# Substitutions in a minibinder against Scomber interleukin-25-like protein

The target was the interleukin-25-like protein from Scomber.

Target sequence: MKEFNRTWHMNMPQPPASASLKDSHTCKQAAKEMIGEPHQRALAPWKYSIDTDNNRIPNKIAVAKCLCRGCIINQREKHDYNSVPVKASLMVLRKSRCPHDPDKYVFKTEFILIPVACTCVVPNSS

Starting minibinder sequence: SINVTLTPEEQESPAVRRELERLMVKYDPFLTRDQIDMIFDRYVILGYQIKDGELFLLVVPRQ

The two are predicted to dock like this:
């Protein structure tokens, strides 16, 4: 019956009230801990940060921020590999001012790319 | 292109709201109920335009 609220597109993670208390804040901390949720145990670990935009619906989106430039190998950051964001497309409503009347606004649908995770990759060959 | 301007009565009509919600979901099928409700709670929709397969809603803040 009802799959219309369930989309591949996105159920955006809600920012947890205590996300900052449980998430690793640095690459070094993530490499040392390697425990908990997948983003805390990834070889390219990430934290969630709140992107706030008052001209967008939803106003707040949780986005992934890679904690490392390299990747974690044997509890250490190795720069032979790179952490890169994985981005997904999200449809949002964009608010802008009406060009003909500054007291009015226009909502328009828009696709944006947001980072939803990080992954460990070999560097582009040189 | 389709352009619709709503009268003040239509702006607050439940039947018109149902049609606007149908259009919003048609052109942005990922809108959630909470997002739609927030739009109607915070804005008055004055009209809409459909151009090049995109929906544009003309609004003012409610109050």
């Amino acid at each position: 019956m009802k799959e219309f609220n369930r989309t591949w597109h996105m159920n955006m993670p809600q920012p947890p009230a205590s996300a900052s208390l449980k998430d690793s804040h640095t690459c070094k901390q993530a490499a040392k801990e390697m425990i908990g949720e997948p983003h805390q145990r990834a070889l390219a670990p990430w934290k969630y940060s709140i992107d706030t935009d008052n001209n967008r619906i939803p106003n707040k989106i949780a986005v992934a921020k890679c904690l490392c430039r390299g990747c974690i190998i044997n509890q250490r950051e190795k720069h032979d590999y790179n952490s890169v964001p994985v981005k997904a497309s999200l449809m949002v409503l964009r608010k802008s001012r009406c060009p003909h009347d500054p007291d009015k606004y226009v909502f328009k649908t828009e696709f944006i790319l947001i980072p939803v995770a990080c992954t460990c990759v070999v560097p582009n060959s040189s | 292109s389709i352009n619709v301007t709503l009268t003040p009565e239509e702006q607050e009509s439940p039947a018109v709201r149902r049609e606007l919600e149908r259009l919003m979901v048609k052109y942005d099928p990922f809108l959630t109920r909470d997002q739609i409700d927030m739009i109607f709670d915070r804005y008055v929709i004055l009209g809409y335009q459909i151009k090049d397969g995109e929906l544009f809603l003309l609004v003012v803040p409610r109050q």

All structures and binding outcomes described here were predicted by computation, not measured.

## Helix 3 and the adjoining loop

The first mutant carried Q35E in binder helix 3, where Gln35 had rested against target Ile57. As a result of Q35E, predicted affinity increased, and the substitution was carried forward. Glu35 stayed against Ile57 and formed a salt bridge with target Arg6, while binder Thr32 came into contact with target Asn5. The gain probably came from adding an interaction, here a charge pair, without giving up the nonpolar contact.

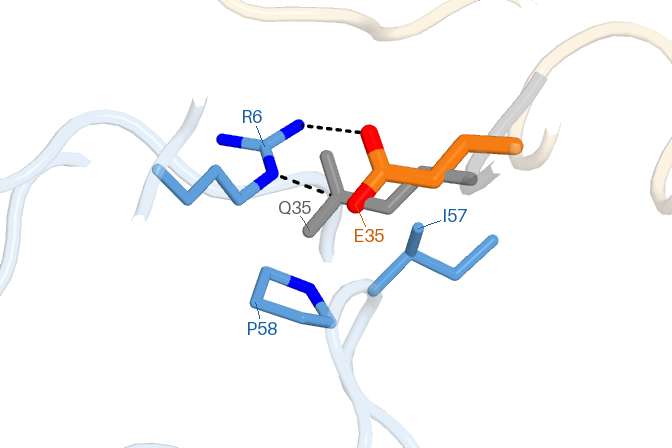
Q35E with target Arg6, Ile57 and Pro58, showing the old side chain in gray, the new one in orange and target residues in blue. In every panel, a dashed line is a polar contact in that particular model; the text counts only contacts that most of the models share.

In the binder loop before helix 3, L31F replaced a leucine that lay against target Leu93. Relative to the best design so far, this mutant was predicted to bind worse, so Leu31 was kept. Phe31 still reached Leu93, but binder Glu35 lost its contact with target Ile57. The larger, more rigid ring may have disturbed the seating of the neighboring helix.

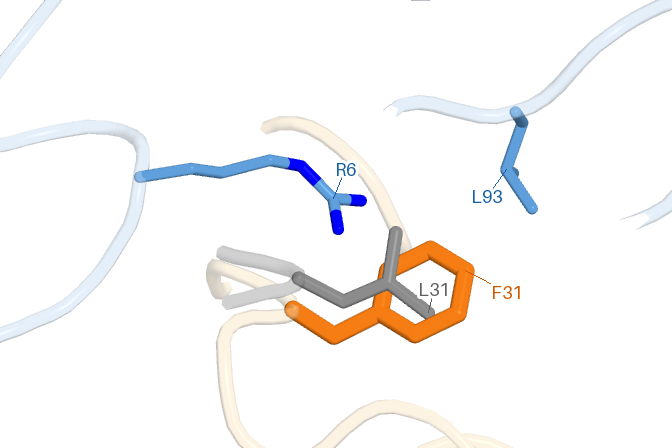
L31F with target Arg6 and Leu93.

E10Q/T32I changed binder Glu10, a helix 1 residue without a stable target contact, and Thr32, a loop residue touching target Asn5. Our model estimated that the pair boosted binding, and both substitutions were retained. Gln10 formed no lasting contact either, whereas Ile32 touched target Arg6 as well as Asn5. Isoleucine could have offered more nonpolar surface to the aliphatic part of the arginine, but neither substitution was tested alone, so the gain could not be assigned.

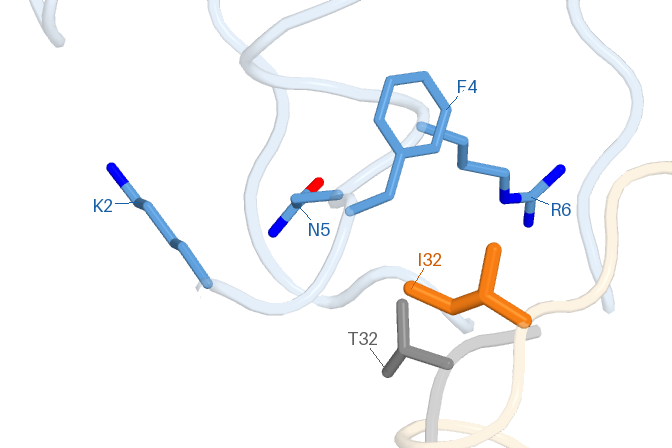
T32I with target Lys2, Phe4, Asn5 and Arg6.

D28M altered the same binder loop at Asp28, which had contacted target Met91. With this substitution, computed affinity rose, and the mutant became the best design so far. Met28 settled against target Leu93, and binder Phe30 gained contacts with target Val92, Leu93 and Thr109, although the salt bridge between binder Glu54 and target Lys108 was lost. Exchanging a carboxylate for a nonpolar side chain probably let the loop sit more closely on this hydrophobic stretch of target strand.

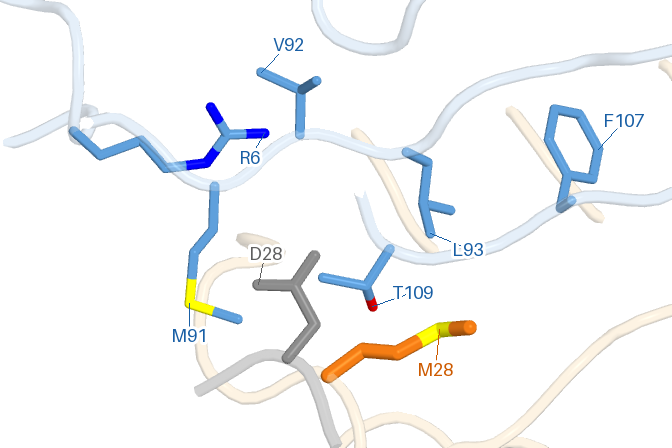
D28M with nearby target residues, including Met91, Val92, Leu93 and Thr109.

L31F was then tested with Met28 in place, again replacing a binder leucine that touched target Leu93. Compared with the best design so far, it was predicted to bind far worse and was discarded. Phe31 reached target Ile57, Met91, Val92 and Leu93, binder Met28 gained target Thr109, and the bridge from binder Glu54 to target Lys108 returned. However, binder Phe30 lost target Val92, Leu93 and Thr109. The new ring apparently displaced its neighbor, at a cost that the added contacts did not repay.

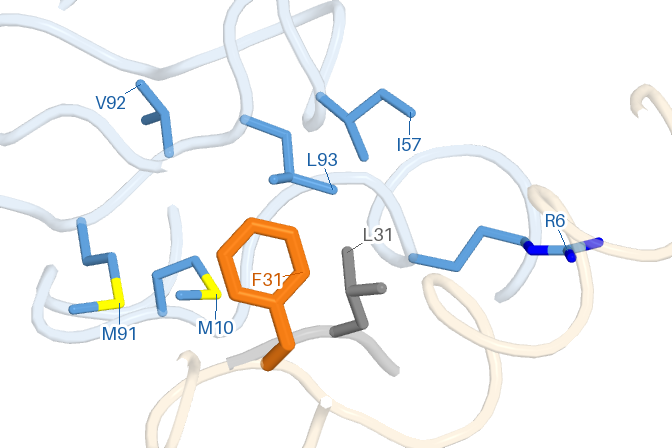
L31F in the Met28 background, with target residues including Ile57, Met91, Val92 and Leu93.

## Strand 3 and loop position 30

E54Q removed the charge from binder Glu54, a strand 3 residue that only grazed target Lys108 and Thr109. Our model estimated that binding was essentially unchanged, and Glu54 stayed. Gln54 made a hydrogen bond to the backbone of target Thr109. With the salt bridge already absent, there was probably little to lose from the charge, and the new bond may have done little more than replace one to water.

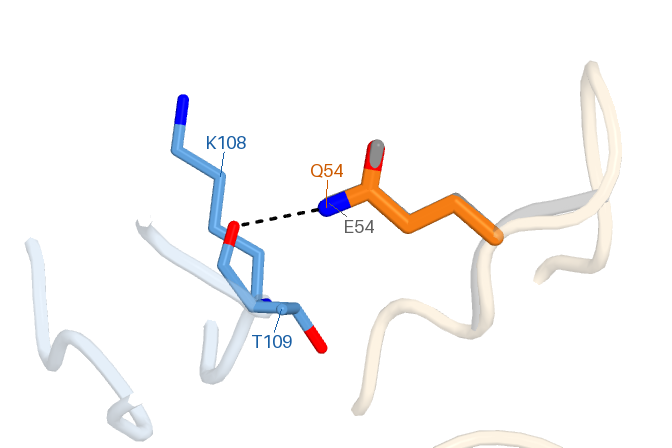
E54Q with target Lys108 and Thr109, with the old binder overlaid on the new pose.

F30W/V59M enlarged two binder residues. Phe30 had covered target Met91, Val92, Leu93 and Thr109 and made a backbone hydrogen bond to Arg6, while Val59 in strand 3 had paired with the backbone of target Tyr105 and touched both Tyr105 and Phe107. As a result of the two substitutions, predicted affinity decreased, and neither was kept. Trp30 covered the same patch but lost the bond to Arg6, and Met59 kept the backbone pairing but packed only against Phe107. Binder Tyr43 also lost target Lys95, and binder Leu57 lost target Phe107. Added bulk at either site may have loosened the surrounding fit.

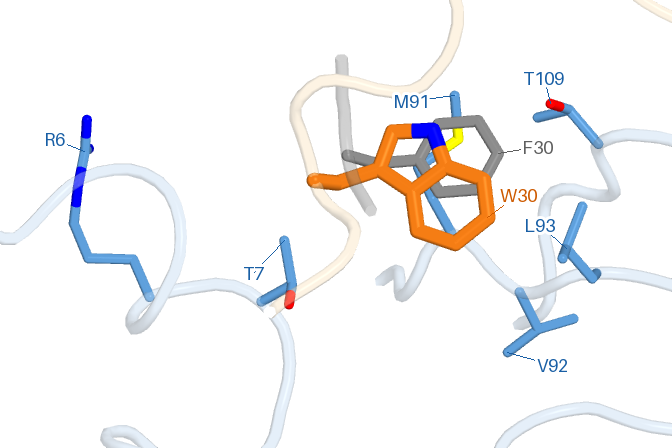
F30W with target Arg6, Thr7, Met91, Val92, Leu93 and Thr109.

F56N/V60A trimmed two side chains on binder strand 3, where Phe56 had lain across target Val106 and Lys108, and Val60 against target Lys104. Relative to the best design so far, the mutant was expected to bind about the same, and it was not adopted. Asn56 retained only Lys108, and Ala60 just brushed target Asp103. These side chains probably contributed little, with the strand held instead by the backbone pairing of binder Leu57 and Val59 to target Phe107 and Tyr105.

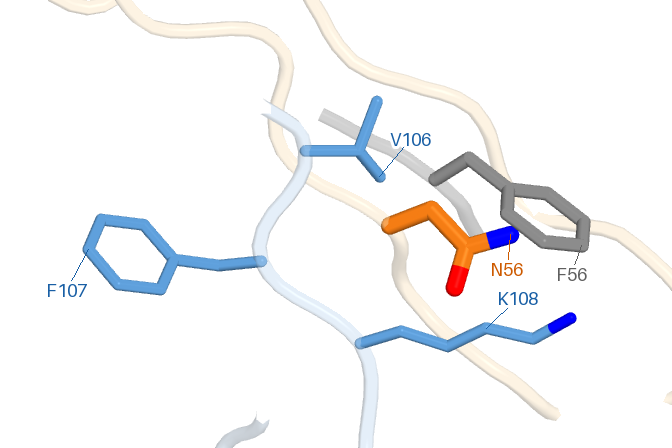
F56N with target Val106, Phe107 and Lys108.

F30E put a charge in place of the binder ring that covered target Met91, Val92, Leu93 and Thr109. Our model estimated that this diminished binding, so Phe30 remained. Glu30 preserved the backbone hydrogen bond to target Arg6, touched Met91 and formed a hydrogen bond to its backbone, but left the rest of the patch. The added polar interaction apparently could not make up for the lost hydrophobic coverage.

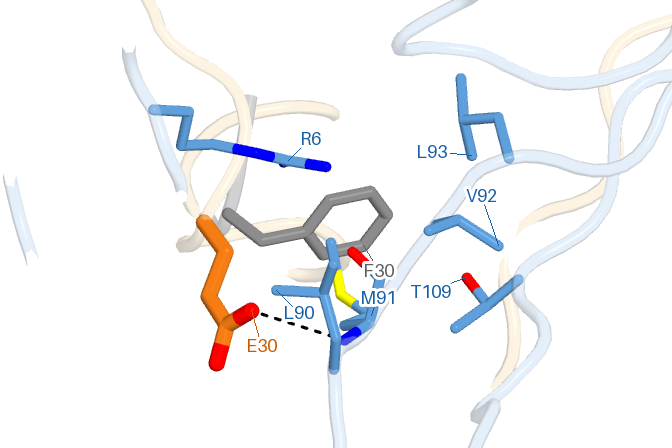
F30E with target residues including Arg6, Met91, Val92, Leu93 and Thr109.

F56I exchanged the binder ring lying on target Val106 and Lys108 for a branched aliphatic side chain. Predicted affinity held after this substitution, which was not carried forward. Ile56 touched only Lys108, while binder Asp34 gained a contact with target Phe4 and binder Glu54 with target Lys108. As with asparagine at this position, the contact with Val106 appeared dispensable.

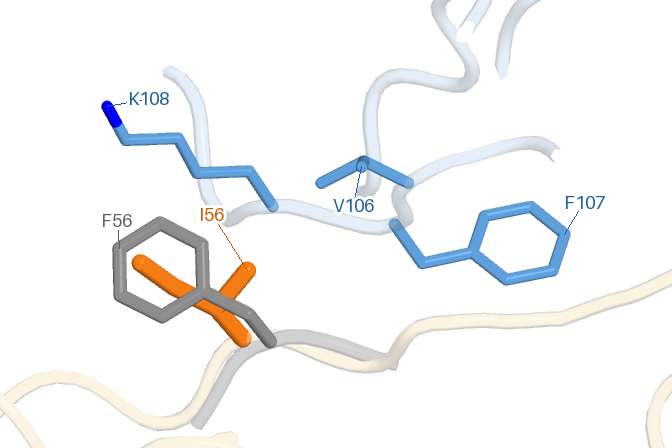
F56I with target Val106, Phe107 and Lys108.

## Strand 2, the loop and helix 3

Y43L changed binder Tyr43 in strand 2, which had hydrogen-bonded to target Lys95 and lain against both Lys95 and Phe107. Against the best design so far, the mutant was predicted to bind worse, and the tyrosine was retained. Leu43 kept Phe107 but lost all contact with Lys95. Tyrosine probably suited this site because its ring could lie along the lysine while its hydroxyl reached the amino group, a combination that leucine cannot offer.

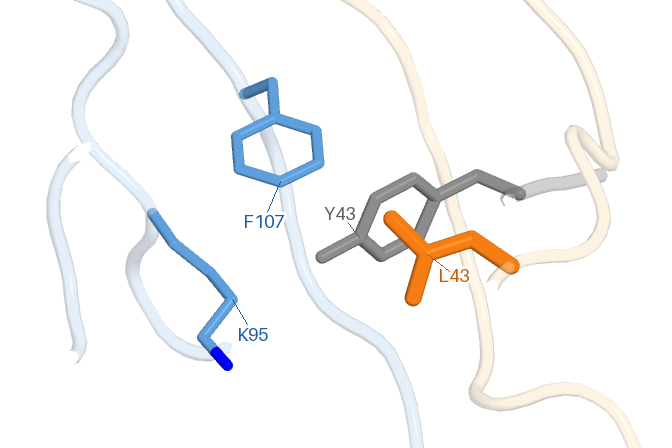
Y43L with target Lys95 and Phe107.

M28L replaced the binder loop methionine that rested on target Leu93. Our model estimated no real change in binding, and Met28 stayed. Leu28 made the same contact, suggesting that the earlier benefit at this position came from losing the aspartate or gaining nonpolar surface, and not from the particular shape of methionine.

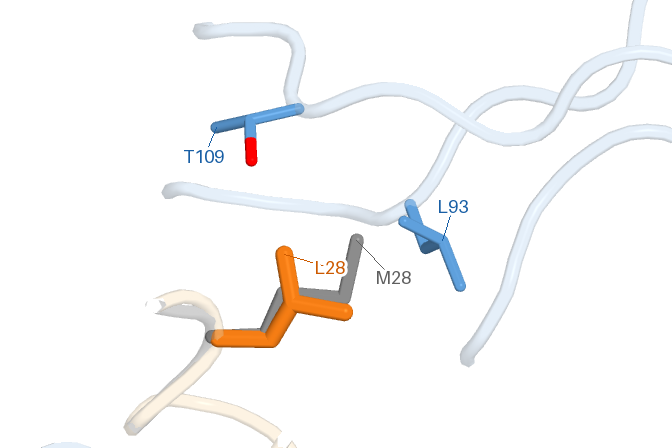
M28L with target Leu93 and Thr109, with the old binder overlaid on the new pose.

E35W removed the glutamate in binder helix 3 that bridged to target Arg6 and touched Ile57. Computed affinity stayed about level as a result, and Glu35 was kept. Trp35 had no salt bridge but lay against target Ile57 and Pro58. Broader nonpolar contact probably offset the lost charge pair, so this position seemed able to engage the target in either way.

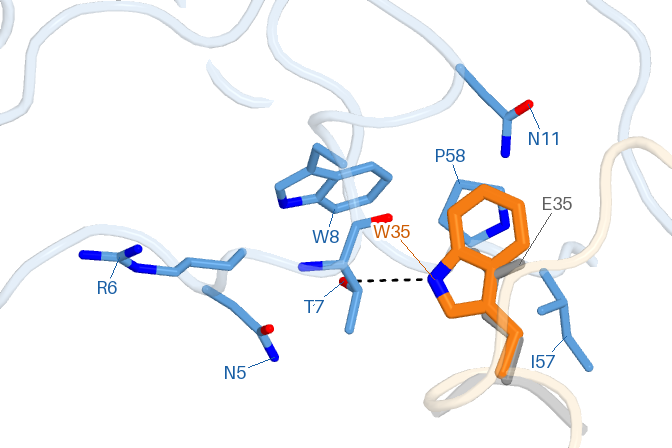
E35W with target residues including Arg6, Trp8, Ile57 and Pro58.

F30L placed a smaller hydrophobic residue where binder Phe30 had spanned target Met91, Val92, Leu93 and Thr109. Relative to the best design so far, it was expected to bind worse and was dropped. Leu30 kept the backbone hydrogen bond to target Arg6 and touched Asn5 and Met91, but no longer reached Val92, Leu93 or Thr109. Together with F30E, this suggested that the site depended on the size and flat shape of the phenyl ring as well as its hydrophobicity.

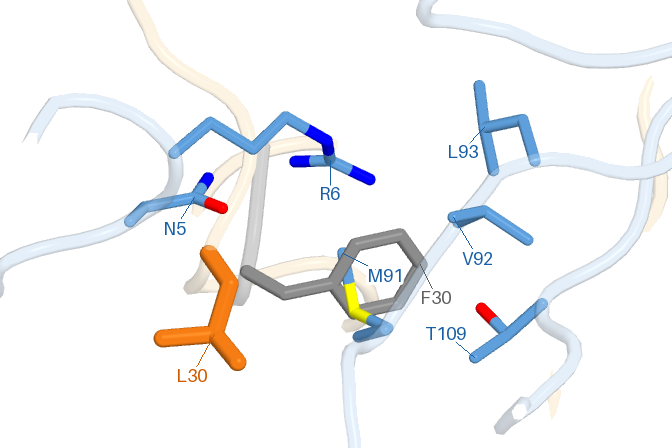
F30L with target Asn5, Arg6, Met91, Val92, Leu93 and Thr109.

M28F/I32T changed binder Met28, which touched target Leu93, and reverted Ile32, which by this stage had no persistent target contact. Our model estimated that the pair left binding much as it was, and neither was adopted. Phe28 rested on Leu93, and Thr32 only skimmed target Arg6. Unless opposing effects cancelled, position 28 also accepted an aromatic residue, and Ile32 mattered little in this background.

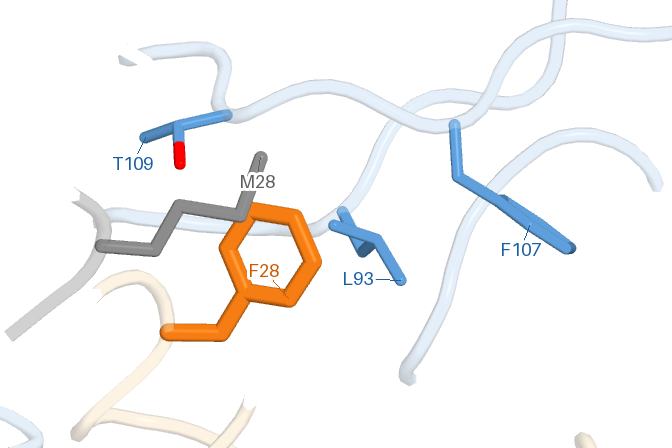
M28F with target Leu93, Phe107 and Thr109.

## Helix 3 and position 43

D34E lengthened binder Asp34, a helix 3 residue that made no stable contact with the target. Predicted affinity held with this substitution, and Asp34 remained. Glu34 did not engage the target either, which probably explained why a change that preserved the charge had so little effect.

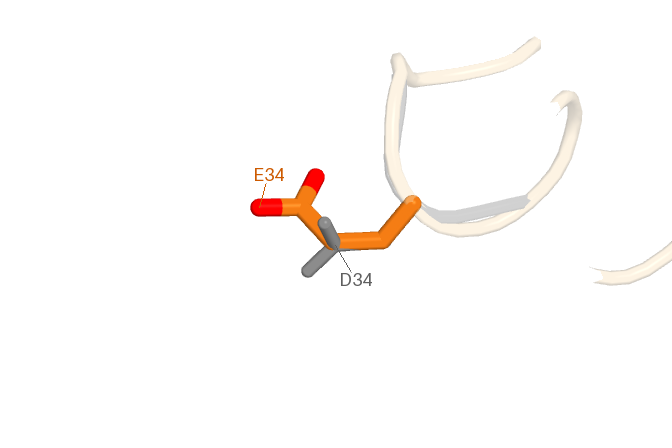
D34E with the old binder overlaid on the new pose and no target residue near enough to be drawn.

E35N/Y43V replaced binder Glu35, which engaged target Arg6 and Ile57, and binder Tyr43, which engaged target Lys95 and Phe107. Compared with the best design so far, this mutant was predicted to bind far worse and was rejected. The binder adopted a different pose, with Asn35 against target Ser89 and Val43 against target Val86. Shortening both side chains probably removed anchors that had set its orientation, although the share due to each could not be separated.

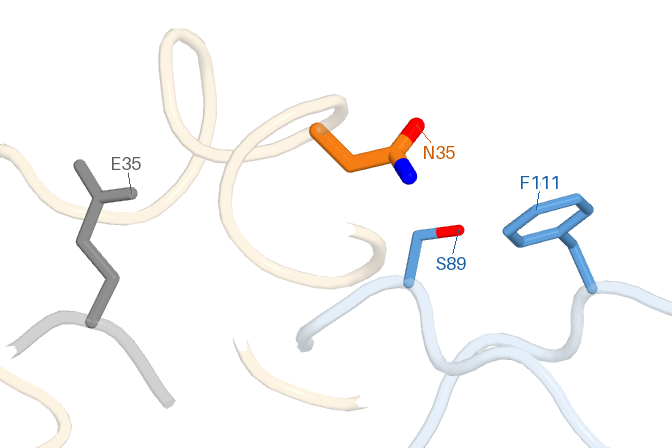
E35N with target Ser89 and Phe111, with the old binder overlaid on the new pose.

D34A/I39Q altered binder helix 3 at Asp34, which had no regular target partner, and Ile39, which sat against target Ile57. Our model estimated that the pair greatly diminished binding, and it was not kept. The pose shifted, although Gln39 still touched Ile57 and Ala34 remained unengaged, so the contacts alone did not explain the loss. A polar amide may have fitted poorly in the hydrophobic packing around Ile57, but I39Q was not tested alone.

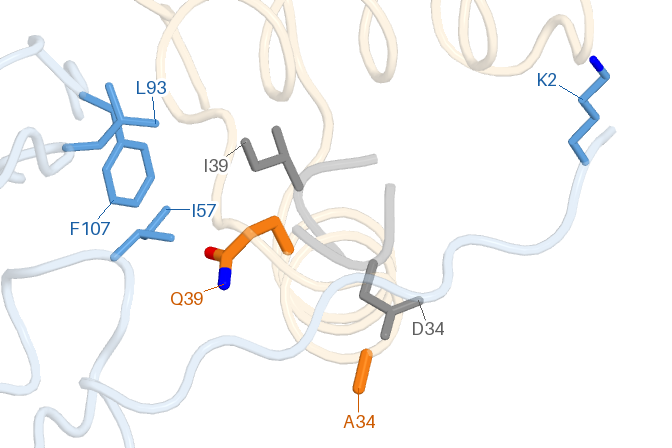
D34A/I39Q with target Lys2, Ile57, Leu93 and Phe107.

D34Y/V60M enlarged binder Asp34, which lacked a stable contact, and binder Val60, which touched target Lys104. Modelled affinity was about the same as a result, and the pair was not carried forward. Tyr34 reached target Lys2 and Glu3, Met60 only grazed target Asp103, and binder Leu58 lost Lys104. The gains and losses may have balanced, or these peripheral contacts may all have been minor.

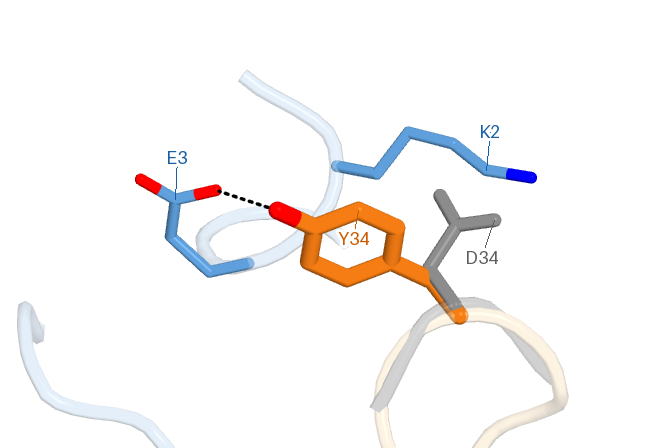
D34Y with target Lys2 and Glu3.

## The interface as a whole

The best design overall carried E10Q/D28M/T32I/Q35E. It was predicted to bind far better than the starting minibinder, and its interface was modelled with confidence.

Final minibinder sequence: SINVTLTPEQQESPAVRRELERLMVKYMPFLIRDEIDMIFDRYVILGYQIKDGELFLLVVPRQ

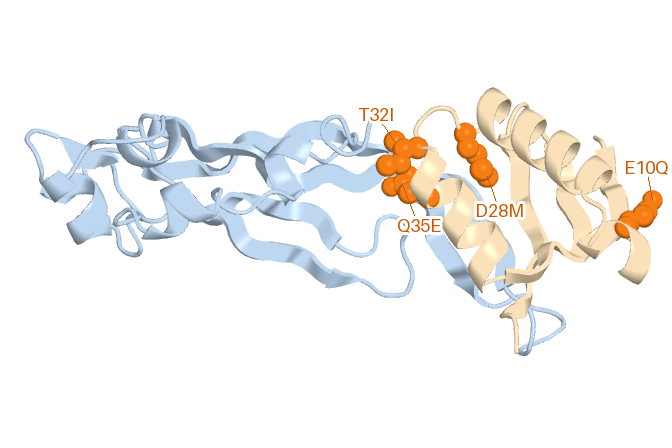
The final complex, with the target in pale blue, the binder in pale orange and side chains that differ from the start as orange spheres.

Over the target strand from Met91 to Leu93, the predictions favored a hydrophobic, closely fitted binder loop. Phenylalanine was the best residue tried at position 30, leucine was preferred to phenylalanine at 31, and position 28 accepted methionine, leucine or, in a double mutant, phenylalanine. Near target Arg6 and Ile57, binder position 35 was served about equally by a salt-bridging glutamate or a broadly packing tryptophan, alongside the nonpolar Met38 and Ile39.

Along the target strand containing Tyr105 and Phe107, the favored design paired its backbone through Leu57 and Val59, and used the ring and hydroxyl of Tyr43 to engage target Lys95 and Phe107. Binder positions 54, 56 and 60 tolerated the substitutions tried, and position 34 accepted glutamate or, in a double mutant, tyrosine.

The predictions argued against an acidic residue at binder position 28 or 30, a smaller side chain at 30 or 43, and phenylalanine at 31. On the less direct evidence of double mutants, they also disfavored a polar residue at 39, added bulk at 30 and 59 together, and shortening 35 and 43 together. Overall, they favored keeping Phe30 seated on the target's hydrophobic patch and Tyr43 against target Lys95 over adding contacts at the margins.